# Side-chain swaps in a nanobody against a bacterial DUF1667 domain-containing protein

Target sequence: MQLVCIVCPNGCRLDVTREGEGVKVEGARCKRGVKFAEEETIRPMRTVTSSVKTTVKGWRVVPVRTDGEIPKDKIFHLMSLLKDVTVTTPLPIGSVVAENVFGSGVNVVTTADMEEENE

Starting nanobody: EVQLVESGGGLVRAGGSLRLSCAASLRSNSYVIISMGWFRQDPGKEREFVAAIGMGSGITSYPDSVKGRFTISKDNARNAVYLQMNNLKPEDTAVYYCAVAQQPLESVETARYWGQGTQVTVSS

Backbone model:
């Protein structure tokens, strides 16, 4: 992965390689360039797909996803939060089941259109 | 939209007990409740967090001012929560509001829908 460092006037060209749980940074002239490269490559962001409980007839679970990305290190907390969700009525696709997770502005929304209340 | 109905407020002597109830009615089938709880407000002051419970997990939360005296519980079949208030003190006098959210209740800003409030008055 190649980056151009933007933290100082030198504009160093950086070669960043993943090594185990960290990164190897080449081309940095200062500690700030190394930190920049680590932050751009180590803080992975994810869209999360999961399911939540339901009492709606015909459904064992309701599939959901985040409507944006959250830090990978917050996924465990998201799964814990979703344990408080139970869908008790049929929902149209895209319905919010958890809002503003961790103050991030990202919601968890349904990804299936639950059939119909008319059946 | 969610309609909340509180009950159980009243006048009680210091040291006494009250049990508040709140039931949620869903007018629309689009709102999923994650957390329910209670706040209270003295005249001229901001609403204060009192108790919350996660509707799936049953995990409860209380500030130090009521911990050990107040207990929140839930009845998922009725979409209801209850606040058992024991060893009441005059400083517990307030209007108590039920609240719901699609996120953990921690503050006024996290609540989405509110009840009308029920008065609790504790006389010395």

Residues are numbered sequentially along each chain, not by an antibody scheme. All structures and binding effects here are computed, and none is measured.

The site spans the target's helical L81 and D84, its V97–E99 strand and neighboring loops. The binder's CDR1 packs on the target's L81, V85, T89, V97 and A98, and CDR2 hydrogen-bonds to target D84. CDR3 meets target L81, V96, A98 and E99. Each round alters the reference, the best binder so far, which is initially the starting nanobody.

## 1. S57K

Binder S57, in CDR2, hydrogen-bonds to target D84 through both backbone and side chain. The predicted annotation for S57K is strongly affinity-reducing. No reliable pose emerges. Lysine complements aspartate in charge, but probably cannot reproduce serine's short-range hydroxyl bond.

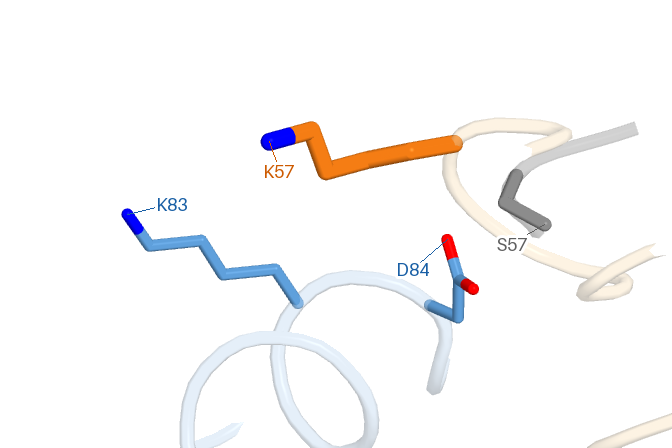
S57K beside target K83 and D84, with the old side chain gray, the new one orange and target residues blue. Only one of the repeated predictions is pictured each time, with dashes for its possible hydrogen bonds; the discussion ignores those that don't recur across predictions.

## 2. S57A

This swap removes the serine hydroxyl that bonds to target D84. After S57A, the binder is predicted to bind far more loosely, and its placement is uncertain. Alanine adds neither bulk nor charge, which suggests that the hydroxyl itself matters.

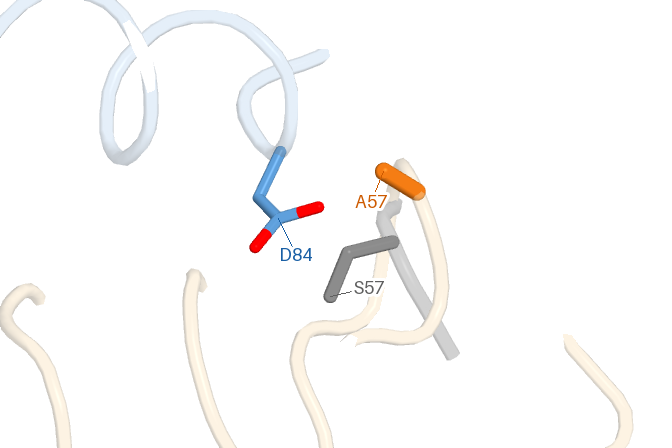
S57A beside target D84.

## 3. T110S

Binder T110, in CDR3, has no lasting contact with the target. It would seem that T110S leaves predicted affinity about where it was. Serine also stays clear of the target, so the lost methyl probably matters little. The reference keeps T110.

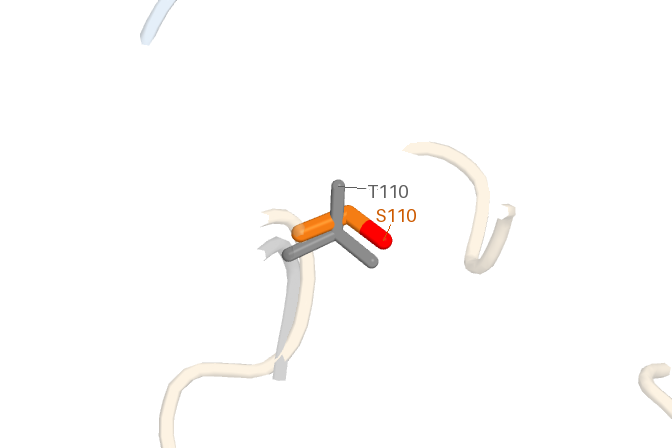
T110S, with no target residue near enough to show.

## 4. S57R

Arginine replaces the serine bonded to target D84. The modelled result for S57R is that binding goes down sharply, with no dependable pose. As with lysine, a long cation appears to be a poor substitute for a compact hydroxyl, and nearby target K83 may repel it.

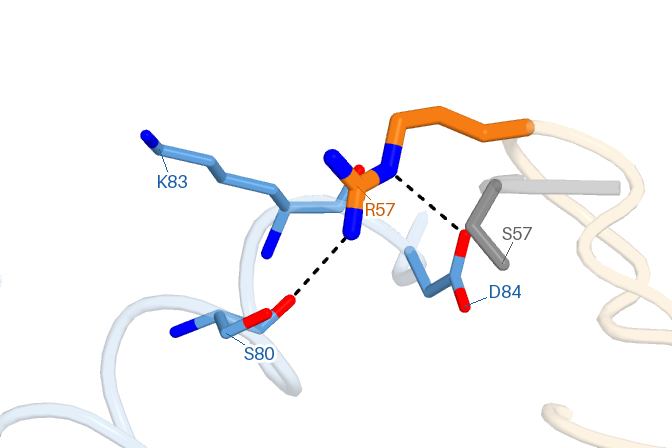
S57R beside target S80, K83 and D84.

## 5. R112Y

Binder R112, in CDR3, forms a salt bridge with target E99. With R112Y, the binder's computed hold on the target loosens greatly. The complex has no well-defined arrangement, plausibly because neutral tyrosine cannot pair charges with the glutamate.

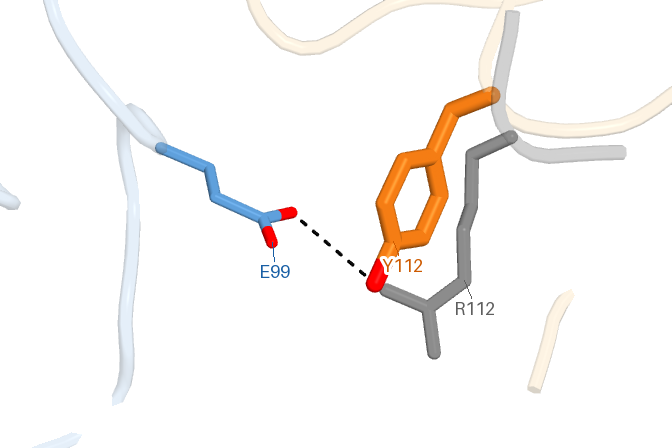
R112Y beside target E99.

## 6. S57T

Threonine takes the place of the serine that hydrogen-bonds to target D84. S57T is predicted to be affinity-enhancing and becomes the reference. T57 keeps the backbone and side-chain bonds while adding packing against target K83 and D84. Its methyl likely improves the fit without sacrificing the hydroxyl.

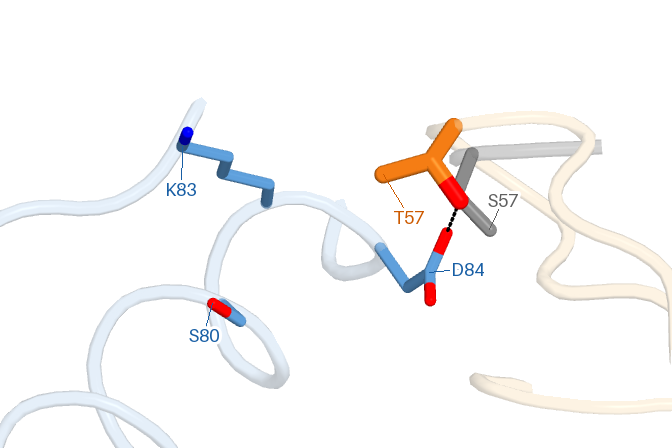
S57T beside target S80, K83 and D84.

## 7. N29H

Binder N29, in CDR1, rests against target T89. After N29H, the binder is expected to bind much as before. Histidine packs on the same threonine, apparently an equivalent contact. The salt bridge between binder R112 and target E99, absent from the current reference model, reappears without a net gain. N29 stays.

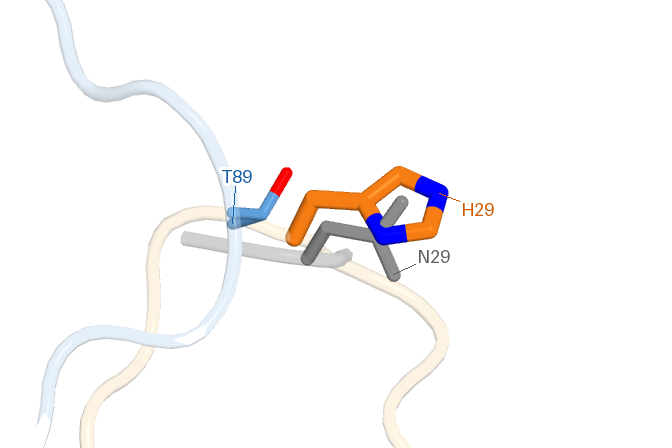
N29H beside target T89.

## 8. G54H

Binder G54, in CDR2, only grazes target D84. The calculation suggests that G54H leaves affinity far lower, and it yields no trustworthy pose. An imidazole ring may crowd the target helix, or the loop may need glycine's backbone freedom.

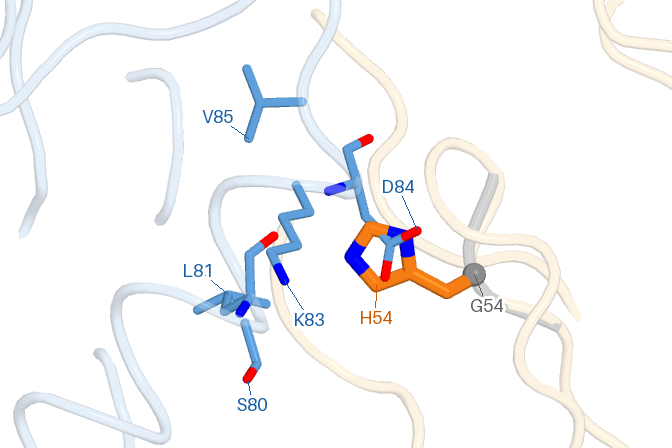
G54H overlaid on the reference pose, with target S80, L81, K83, D84 and V85.

## 9. G58D

Binder G58, also in CDR2, makes marginal contact with target D84. For G58D, predicted binding goes down, and the swap is dropped. D58 remains peripheral, while binder I34 gains packing on target D84 and binder M55 gains a backbone hydrogen bond to it. These contacts do not explain the decline; charge repulsion or loop strain might.

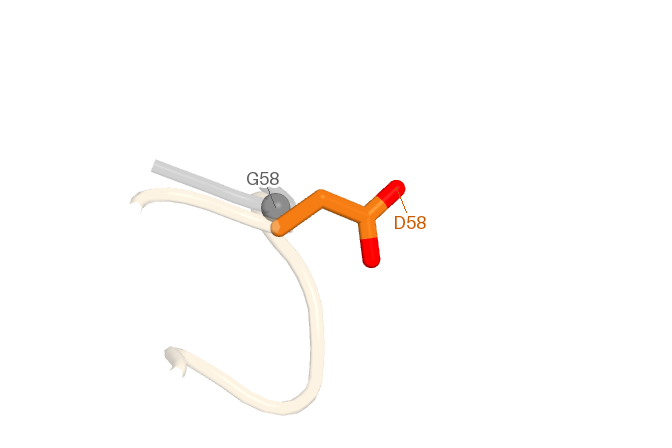
G58D, with no target residue within drawing range.

## 10. S30N+P104K

Binder S30, in CDR1, brushes target T89 and L91, while binder P104, in CDR3, packs on target L81. With S30N+P104K, the modelled hold on the target tightens, and both swaps enter the reference.

N30 now packs on target L91, whereas K104 only skims target L81. Binder R112 regains its salt bridge to target E99, and binder N29 loses its packing on target T89. Asparagine's longer reach may help, as may a CDR3 freed from proline's constraint, but neither swap can be credited alone.

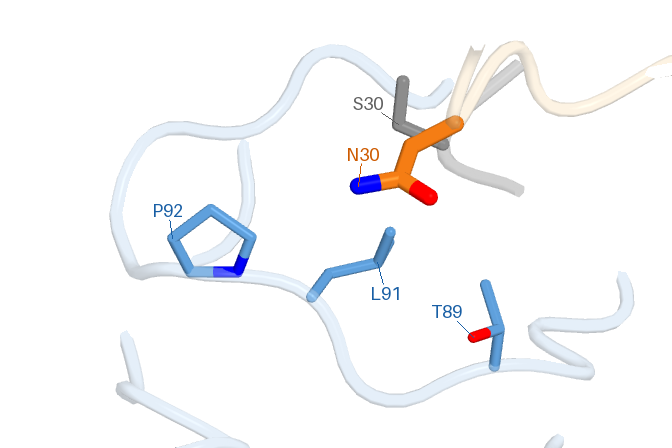
S30N beside target T89, L91 and P92.

## 11. G54V

Valine replaces the glycine at the margin of target D84. The computed annotation for G54V is strongly affinity-reducing, with no credible pose. Valine and histidine differ chemically yet fare alike, suggesting that this position needs glycine's small size or flexibility.

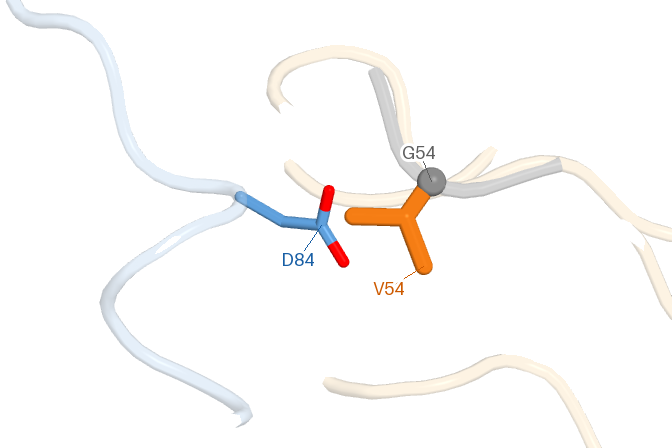
G54V overlaid on the reference pose, with target D84.

## 12. T57H

Binder T57 packs on target K83 and D84 and hydrogen-bonds to the latter. After T57H, the binder is predicted to bind much more loosely, and its position is unresolved. Histidine can donate a hydrogen bond, but its ring probably lacks the geometry that serine and threonine offer here.

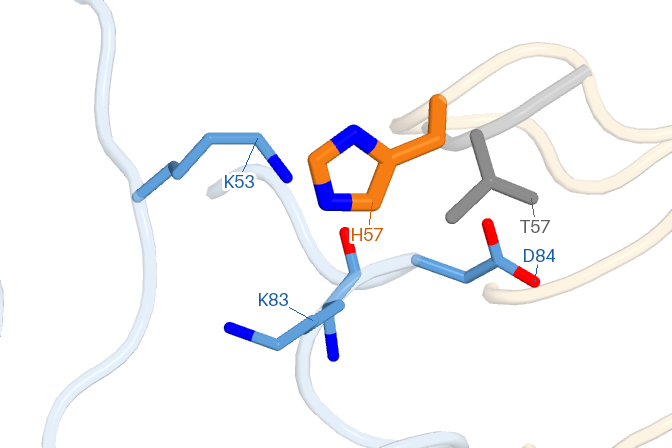
T57H beside target K53, K83 and D84.

## 13. I34V

Binder I34, in CDR1, packs on the target's hydrophobic L81, V85 and A98. It would seem that I34V leaves predicted affinity higher, and the swap joins the reference. V34 packs on target D84 and V85 instead, and binder N29 recovers its packing on target T89. The shorter side chain may let CDR1 settle more comfortably while keeping a nonpolar contact.

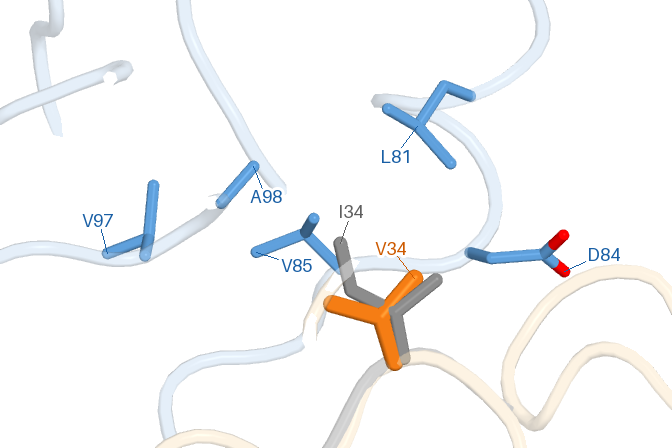
I34V beside target L81, D84, V85, V97 and A98.

## 14. V32I+Q103R

Binder V32, in CDR1, packs on target V97. Binder Q103, in CDR3, lightly touches target L81, E99, N100, F102 and G103. For V32I+Q103R, computed binding goes down steeply, and the pair is not kept.

The pose shifts, leaving I32 without stable contact and R103 just grazing target L81. Binder N29 loses its backbone hydrogen bond to target T89, and binder V34 its packing on target V85. Binder Q102 loses its bond to the backbone of target V96. Added bulk may displace the loops, although either swap could be responsible.

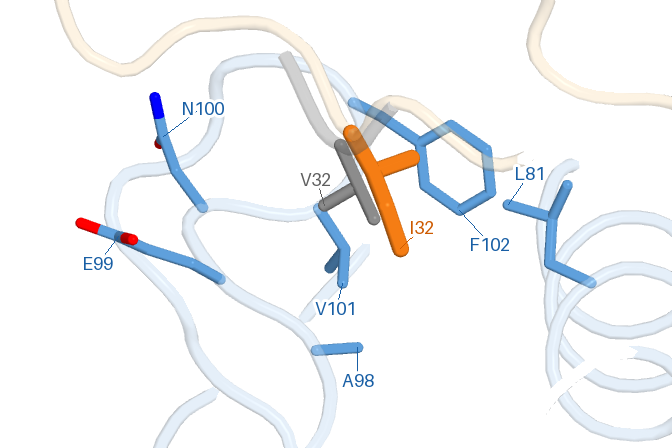
V32I, with the earlier binder overlaid on the new pose, near target L81, A98, E99, N100, V101 and F102.

## 15. S28N+I59S

Neither binder S28, in CDR1, nor I59, in CDR2, contacts the target consistently. With S28N+I59S, the predicted hold on the target is essentially unchanged, so the reference stands. Both new residues also stay off the interface, which may explain the tolerance. Binder N29 loses its packing and backbone bond to target T89 at no evident net cost.

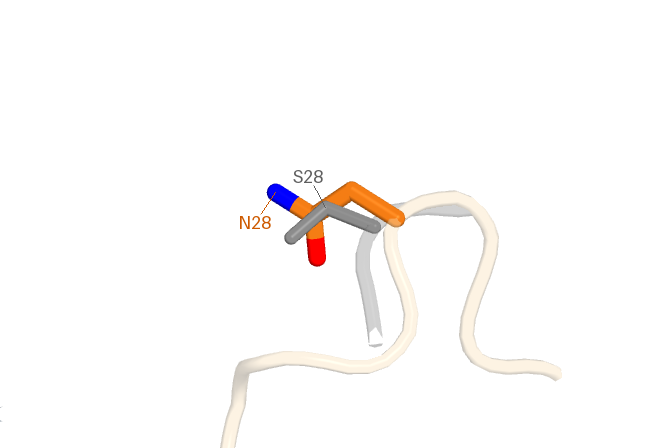
S28N, with no target residue close enough to appear.

## The resulting design

The best design carries S30N+I34V+S57T+P104K. It is predicted to bind far better than the starting nanobody, and its interface is modelled with confidence.

Final nanobody: EVQLVESGGGLVRAGGSLRLSCAASLRSNNYVIVSMGWFRQDPGKEREFVAAIGMGTGITSYPDSVKGRFTISKDNARNAVYLQMNNLKPEDTAVYYCAVAQQKLESVETARYWGQGTQVTVSS

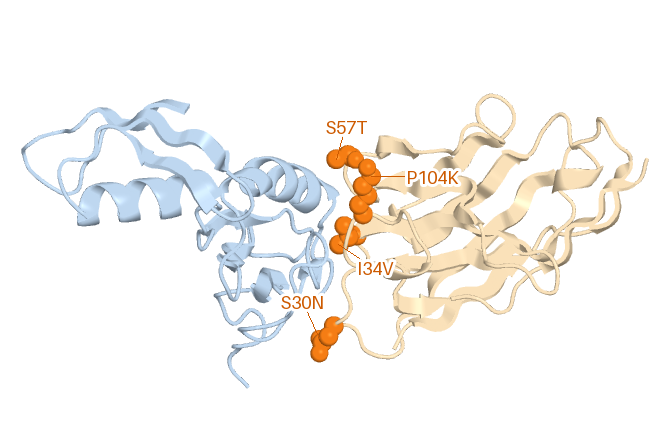
The whole final complex, with the target pale blue, the binder pale orange and side chains that differ from the start as orange spheres.

## What the predictions favor

At target D84, the predictions favor a small hydroxyl side chain at binder position 57, best of all threonine, which also packs on target K83. Backbone bonds from binder G56 and T57 complete this anchor. At target E99 they favor the positive charge of binder R112. Binder Q102, never varied, packs on target A98 and E99 and bonds to the backbone of target V96 and E99.

Compact nonpolar residues appear to suit the surface between these anchors, with binder V34 on target V85 and binder V32 on target V97. Binder N30, on target L91, is supported only together with K104. Binder position 29 accepts asparagine or histidine against target T89.

The predictions disfavor alanine, lysine, arginine or histidine at binder position 57, and histidine or valine in place of G54. They also argue against aspartate at 58, tyrosine at 112, and the V32I+Q103R pair.